# Editing a minibinder against a gamma-glutamylcyclotransferase family protein

An arginine stands out at this site, heading a stretch of strand that continues proline, glutamate, proline, with hydrophobic side chains and a helix nearby. The target is a gamma-glutamylcyclotransferase family protein from Bradyrhizobium ottawaense, and an 87-residue minibinder meets it with four strands.

Target sequence: MAEQVTIFFYGLFMDPEALEAKGLRPREVRQAYVERFTLRLGKRAALAASRGGRVYGTIMRLTHAEIDHLYSDPSVAAYRPEPVLAQLADGSGELALCFNLPTPPDEASSNPEYATALQAVARKMGLPEAYVAGIAP

Starting binder: MSEKKKRLVFVAKKSGKLISLYISKKRDGDPESYKLDLSARDPDGSVGRVHDRPKSREELEEKAEEFLDEHLSEEDKEEFLEALKRV

The two are predicted to dock like this:
């Protein structure tokens, strides 16, 4: 029986339809956020520590094989798994993995095209509008 | 009889830290080769990481033990050492 892992997605993969297009079957998709992080946008999105920050996204359950498939793509090959505590709307926390860059983009980095795409996905997923507005370049 | 896994993903919270083990054996013709990603996140948000490709079971165990010793008490690391045996 394939064991499932809870993954917190904060970039374009937070949309389960994007994962389904890659042949994956994400399960139990729920909105979530992580405390004490901020989003950094370079070529791709990454999480950076931020004492007062919060990053929204989704959690999903995927098998180990599905995770390996997703991150085998060269465009995301630099990402590495890290543990996070995902906060849910009901006030509970769920232990999850996120995939992050060990060397995040510079604080001054920007990527307007990515930010626009991410804002559209975040809005589609129903993330808080104040957060969505803040993604803009 | 338990069959050893080719992959291990194990995530837990111990003593305020979040710890993850993400381990894979190489699939093709090299049963002693591994991909190893170990992470520890402190309450203040700082992260200790090991990203490596051990070439033997002995090397895998050495790197994992060193990481766990750095981040966890002897009591807290037992669960992770037991999980590691399943790979």
């Amino acid at each position: 029986m394939a064991e499932q892992v809870t993954i917190f997605f904060y970039g374009l993969f937070m949309d389960p339809e994007a994962l389904e297009a890659k042949g994956l079957r994400p399960r139990e998709v729920r909105q979530a956020y992580v405390e004490r992080f901020t989003l950094r946008l370079g070529k791709r999105a990454a999480l950076a520590a931020s004492r007062g920050g919060r990053v929204y996204g989704t959690i999903m359950r995927l098998t180990h094989a599905e995770i390996d498939h997703l991150y085998s793509d060269p465009s995301v090959a630099a990402y590495r798994p890290e543990p996070v505590l995902a906060q849910l709307a009901d006030g509970s926390g769920e232990l999850a993995l996120c995939f992050n860059l060990p060397t995040p983009p510079d604080e001054a980095s920007s990527n307007p095209e990515y930010a626009t795409a991410l804002q559209a996905v975040a809005r589609k997923m129903g993330l808080p509008e104040a957060y969505v507005a803040g993604i803009a370049p | 009889m338990s069959e050893k896994k080719k992959r291990l993903v194990f995530v837990a919270k111990k003593s305020g830290k979040l710890i993850s083990l993400y381990i894979s054996k190489k699939r093709d013709g090299d049963p002693e080769s591994y991909k190893l990603d170990l992470s520890a996140r402190d309450p203040d948000g700082s992260v200790g990481r090991v990203h490596d490709r051990p070439k033997s079971r002995e090397e895998l165990e050495e790197k994992a033990e060193e990481f766990l010793d750095e981040h966890l008490s002897e009591e807290d690391k037992e669960e992770f050492l037991e999980a590691l045996k399943r790979v």

All structures here are computed, so every effect on binding is a prediction rather than a measurement. Each design edits the parent sequence, meaning the best binder so far.

Design 1. The binder's edits are arginine 7 to phenylalanine and lysine 55 to glycine. Arg7 rests on target His64 and pairs with Asp68; Lys55 has no lasting contact. The pair boosts predicted affinity and enters the parent sequence. Phe7 keeps His64 without the salt bridge, and binder His51 gains a hydrogen bond to target Arg80. A nonpolar group may suit His64, though neither edit is tested alone.

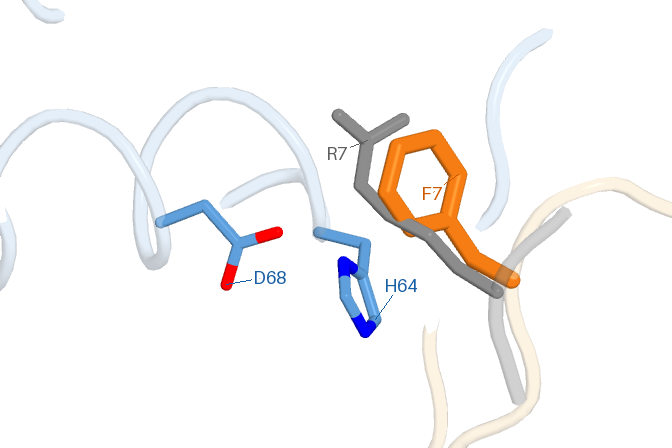
Arginine 7 to phenylalanine, with the old side chain gray, the new one orange, and target His64 and Asp68 blue. Each close-up shows one of several predicted models, with close polar atoms joined by dashes; the text follows the consensus of the predictions, so the two can differ.

Design 2. Phenylalanine 7 to arginine comes with valine 11 to tryptophan. The old residues touch target His64 and Leu97, respectively. The edits leave the modelled hold far looser than that of the parent sequence. Arg7 regains target Asp68 and Trp11 adds Leu95, but binder Tyr22 loses target Ile67 and Phe99. The bulky indole may disturb neighboring packing.

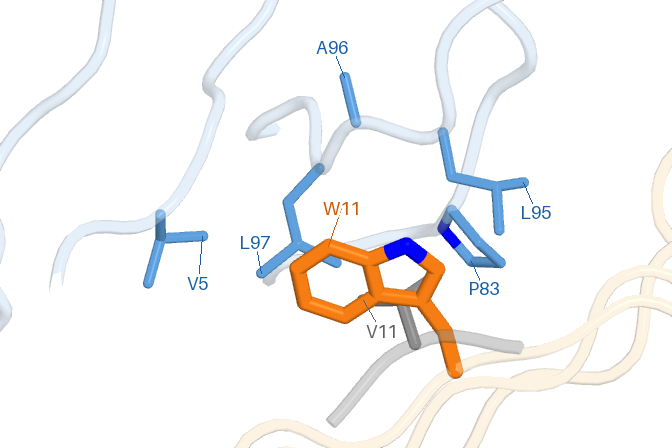
Valine 11 to tryptophan, near target Leu95 and Leu97.

Design 3. Phenylalanine 7 to tryptophan accompanies histidine 51 to phenylalanine. Phe7 lies against target His64, and His51 hydrogen-bonds to target Arg80. In this variant, the predicted interaction is greatly weakened. Trp7 reaches target residues Glu3 through Thr6 as the binder shifts, and Phe51 touches Arg80 without the hydrogen bond. Either change could be responsible.

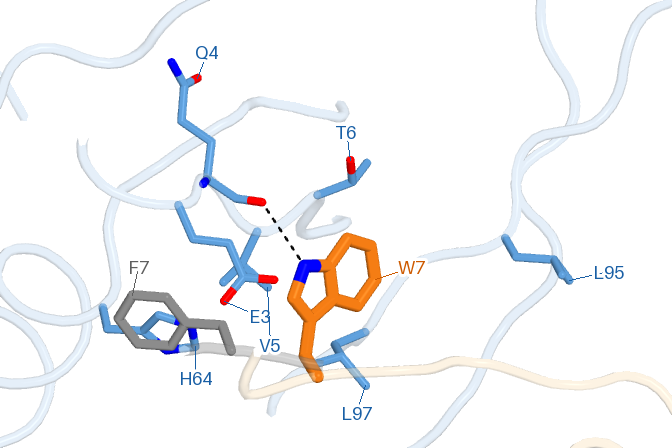
Phenylalanine 7 to tryptophan near target Glu3, Val5 and His64, with the old binder overlaid on the new pose.

Design 4. The edits are aspartate 37 to methionine and arginine 49 to histidine. The old residues form salt bridges with target Arg80 and Glu82, respectively. The computed result is a loss in affinity. Met37 lies against Arg80 and Pro81 of the target, His49 hydrogen-bonds to Glu82, and the binder repositions. These contacts probably substitute poorly for two charge pairs.

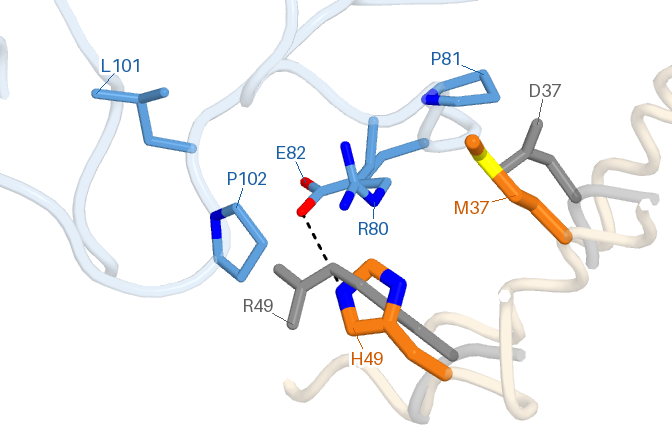
Aspartate 37 to methionine and arginine 49 to histidine, near target Arg80 and Glu82.

Design 5. Phenylalanine 7 to methionine joins valine 11 to proline, replacing residues that touch target His64 and Leu97. The pair compromises predicted affinity. Met7 adds target Val5 and Ile67, while Pro11 trades Leu97 for Leu95. Proline lacks a backbone amide hydrogen and may unsettle the binder's first strand.

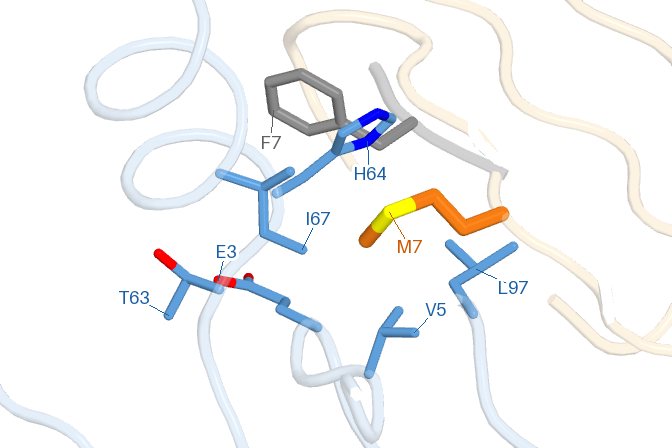
Phenylalanine 7 to methionine near target Val5, His64 and Ile67, with the old binder overlaid on the new pose.

Design 6. The second strand takes leucine 18 to isoleucine and isoleucine 19 to glycine. Leu18 covers target Pro83 and Val84; Ile19 grazes Pro83. The edits leave the predicted hold much looser. Ile18 keeps both partners and adds target Leu95, but binder Val11 and Tyr22 each lose some packing. Glycine, a poor strand former, may weaken the sheet that presents them.

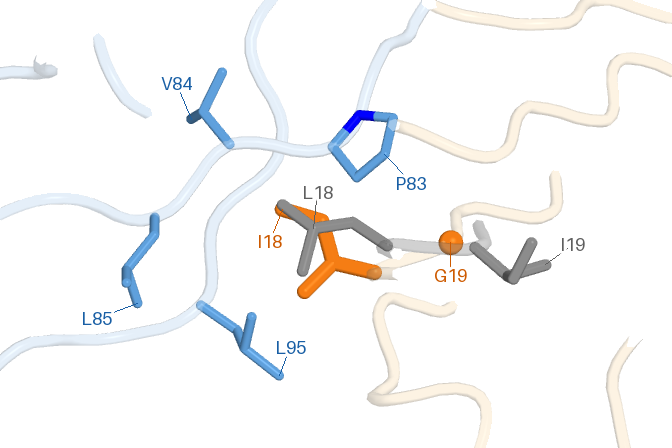
Leucine 18 to isoleucine and isoleucine 19 to glycine, near target Pro83, Val84 and Leu95.

Design 7. Phenylalanine 7 to tyrosine comes with valine 9 to threonine. Phe7 meets target His64, and Val9 meets target Val5. Here the modelled interaction is sharply weakened. Tyr7 spreads onto target Ile67, Leu97 and Phe99, while binder Tyr22 loses the first two; Thr9 moves to target Leu95 and Leu97. New hydroxyls may be costly on this greasy surface.

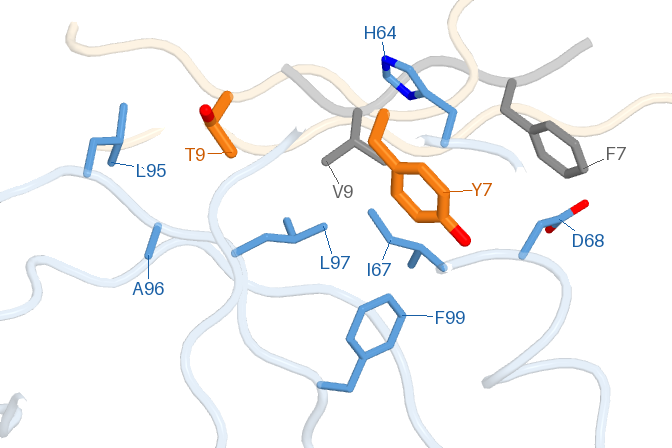
Phenylalanine 7 to tyrosine and valine 9 to threonine near target His64 and Leu97, with the old binder overlaid on the new pose.

Design 8. The edits are alanine 12 to threonine and arginine 49 to tyrosine. Ala12 brushes target Leu95; Arg49 pairs with target Glu82 and touches Pro102. The prediction is a loss in affinity. The binder shifts, Thr12 finds no stable partner, and Tyr49 lies against target Arg80 and Pro102. Losing the Glu82 salt bridge is a plausible cause.

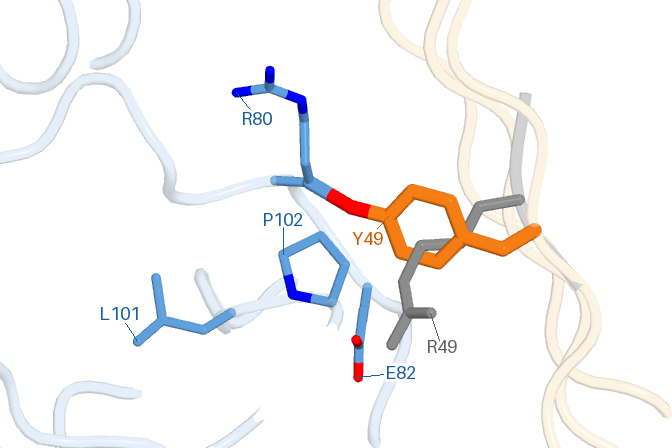
Arginine 49 to tyrosine, near target Arg80, Glu82 and Pro102.

Design 9. Phenylalanine 7 to leucine accompanies alanine 12 to lysine. Phe7 sits on target His64, and Ala12 skims target Leu95. The pair leaves predicted affinity about the same and is not carried forward. Leu7 touches target His64 and Asp68, while Lys12 stays peripheral. An aromatic ring appears unnecessary at position 7.

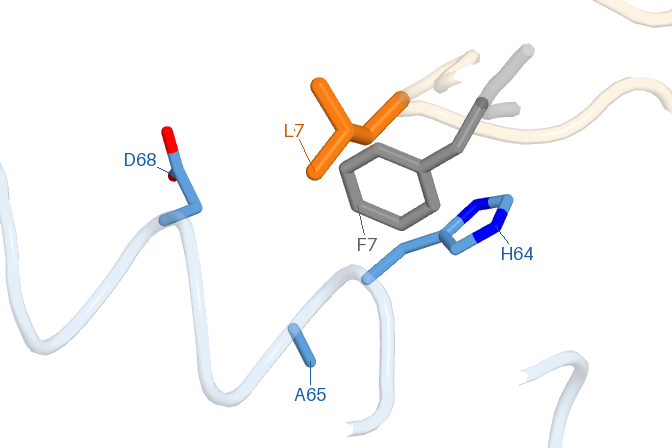
Phenylalanine 7 to leucine, near target His64 and Asp68.

Design 10. Isoleucine 23 to glutamine joins arginine 41 to tyrosine. Ile23 has no regular target partner; Arg41 touches target Phe37, pairs with Glu82 and hydrogen-bonds to the Pro83 backbone. The edits leave the computed hold far looser. Tyr41 retains only Phe37, and the binder moves. The lost polar contacts likely matter, although Gln23 could also affect the fold.

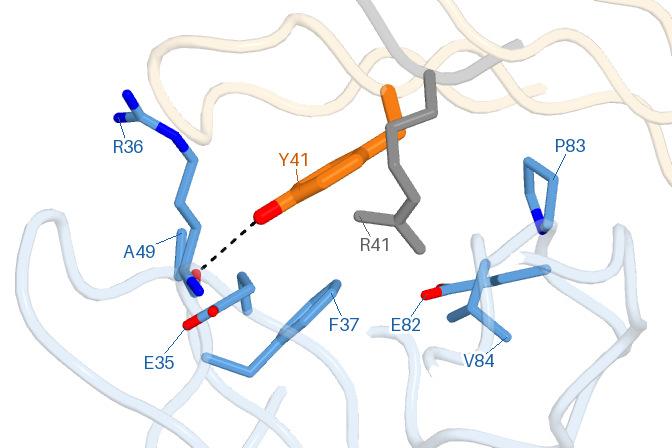
Arginine 41 to tyrosine, near target Phe37, Glu82 and Pro83.

Design 11. The edits are isoleucine 19 to methionine and valine 47 to methionine. Ile19 grazes target Pro83, and Val47 rests on target Glu82. The predicted interaction is essentially preserved, and the parent sequence stands. Both methionines keep the old contacts, suggesting that these positions accept another hydrophobic side chain.

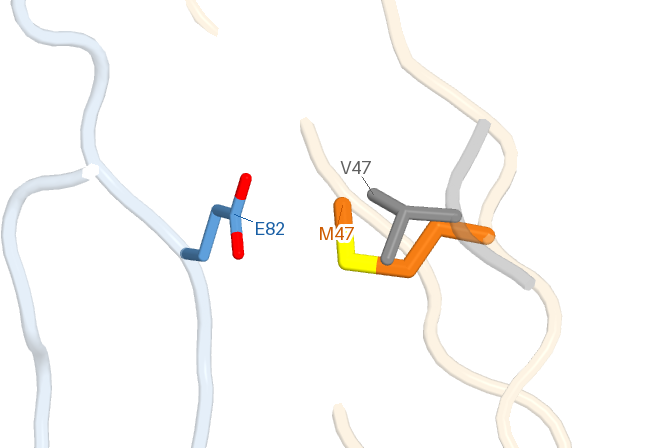
Valine 47 to methionine, beside target Glu82.

Design 12. Tyrosine 22 to isoleucine comes with arginine 49 to leucine. Tyr22 spans target Ile67, Pro81, Leu97 and Phe99; Arg49 pairs with target Glu82. The computed result is a large loss in affinity. Ile22 reaches only Pro81 and Leu97, and Leu49 meets Glu82 without a complementary charge. Reduced coverage and the missing salt bridge may both contribute.

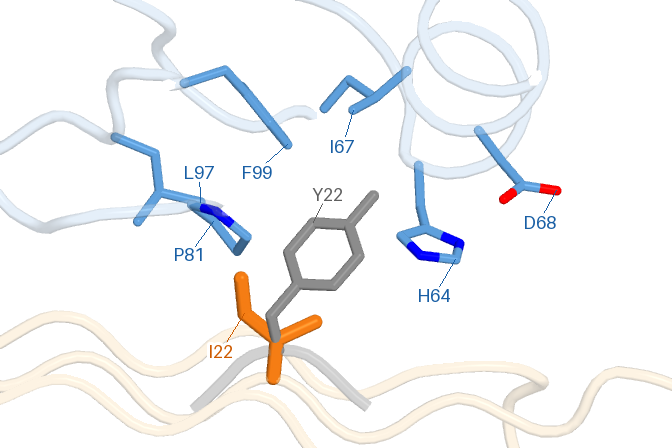
Tyrosine 22 to isoleucine, near target Ile67, Pro81, Leu97 and Phe99.

Design 13. Phenylalanine 7 to tryptophan accompanies aspartate 37 to arginine. Phe7 contacts target His64, and Asp37 pairs with target Arg80. Together the edits severely compromise predicted affinity. Trp7 keeps His64, but Arg37 puts a positive charge beside Arg80, and binder Arg49 and His51 lose their polar links to the target. Repulsion is a likely cause, though tryptophan may share the cost.

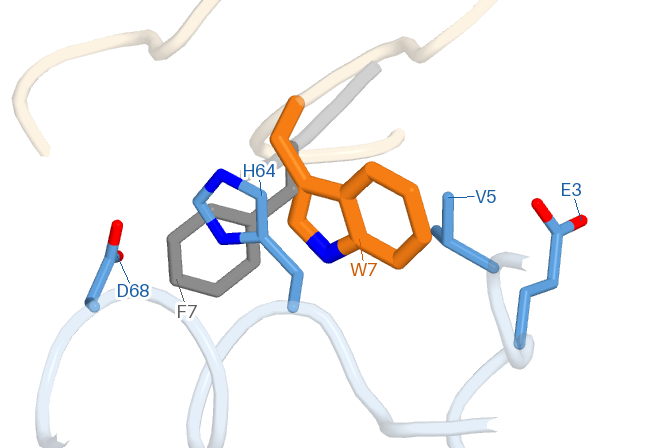
Phenylalanine 7 to tryptophan, near target His64 and Asp68.

Design 14. The edits are lysine 13 to glutamine and serine 39 to alanine. Lys13 brushes target Leu95, and Ser39 skims target Pro81, Glu82 and Pro83. They leave the predicted hold tighter, and this becomes the parent sequence. Both new residues make the same glancing contacts, while binder Val9 gains target Leu97. The contacts do not clearly explain the improvement.

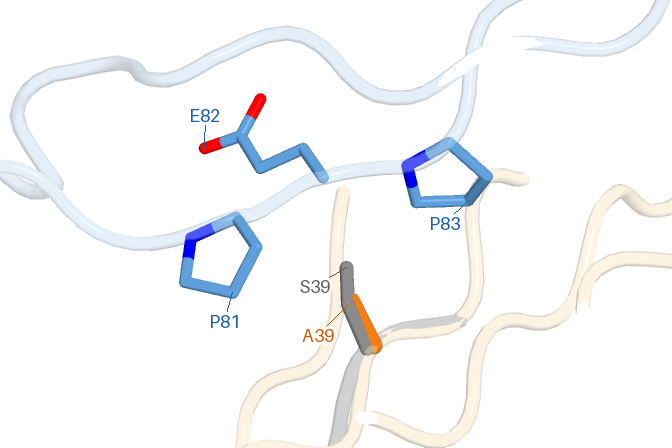
Serine 39 to alanine, near target Pro81, Glu82 and Pro83.

Design 15. Valine 9 to threonine joins alanine 12 to valine. Val9 sits among target Val5, His64 and Leu97; Ala12 grazes target Leu95. In this variant, the modelled interaction is weakened. Thr9 keeps Val5 and hydrogen-bonds to His64 but loses Leu97, while Val12 stays marginal. As in design 7, position 9 seems better served by a nonpolar group.

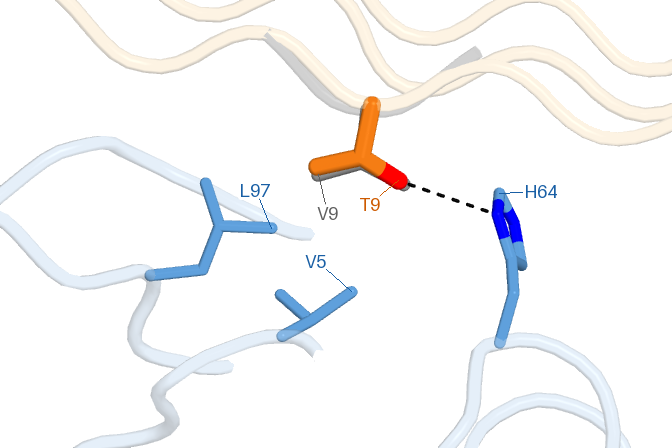
Valine 9 to threonine, near target Val5, His64 and Leu97.

Design 16. Methionine 1 to serine comes with histidine 51 to glutamate. Met1 has no persistent contact, and His51 hydrogen-bonds to target Arg80. The prediction is no appreciable change in affinity, so the parent sequence stays. Glu51 forms a salt bridge with Arg80, apparently a fair exchange for the hydrogen bond.

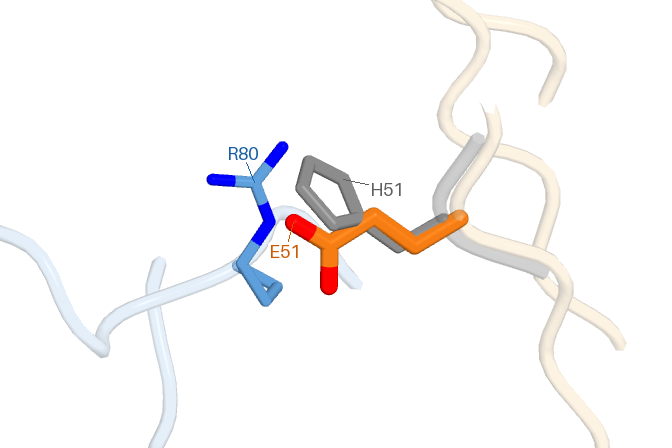
Histidine 51 to glutamate, beside target Arg80.

The best binder overall is design 14, which is predicted to outperform the start and has a confidently modelled interface. It carries arginine 7 to phenylalanine, lysine 13 to glutamine, serine 39 to alanine and lysine 55 to glycine.

Final binder: MSEKKKFLVFVAQKSGKLISLYISKKRDGDPESYKLDLAARDPDGSVGRVHDRPGSREELEEKAEEFLDEHLSEEDKEEFLEALKRV

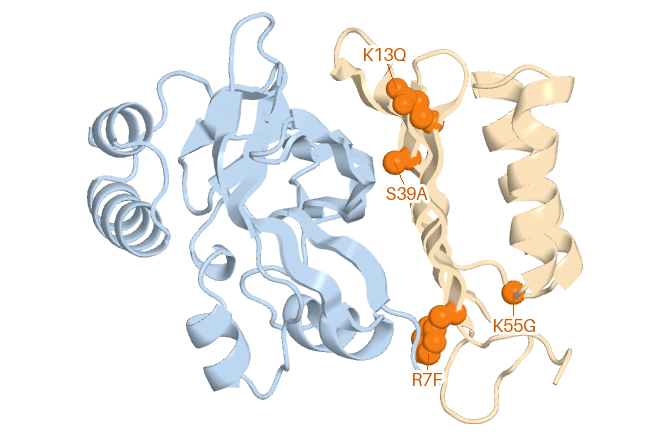
The final complex, with the target pale blue, the binder pale orange and side chains that differ from the start as orange spheres.

Because the edits come in pairs, what this target wants at each position is an inference. The predictions favor a hydrophobic patch on the binder: phenylalanine or leucine at 7 against target His64, valines at 9 and 11 against target Leu97, Leu18 over target Pro83 and Val84, and the broad ring of Tyr22 across target Ile67, Pro81, Leu97 and Phe99.

Beside that patch they favor complementary charges: binder Arg41 and Arg49 around target Glu82, and binder Asp37 with histidine or glutamate at 51 facing target Arg80. Designs fare worse in the models when they remove these salt bridges, set a positive charge beside Arg80, or carry tryptophan at 7 or 11, threonine at 9, proline at 11 or glycine at 19.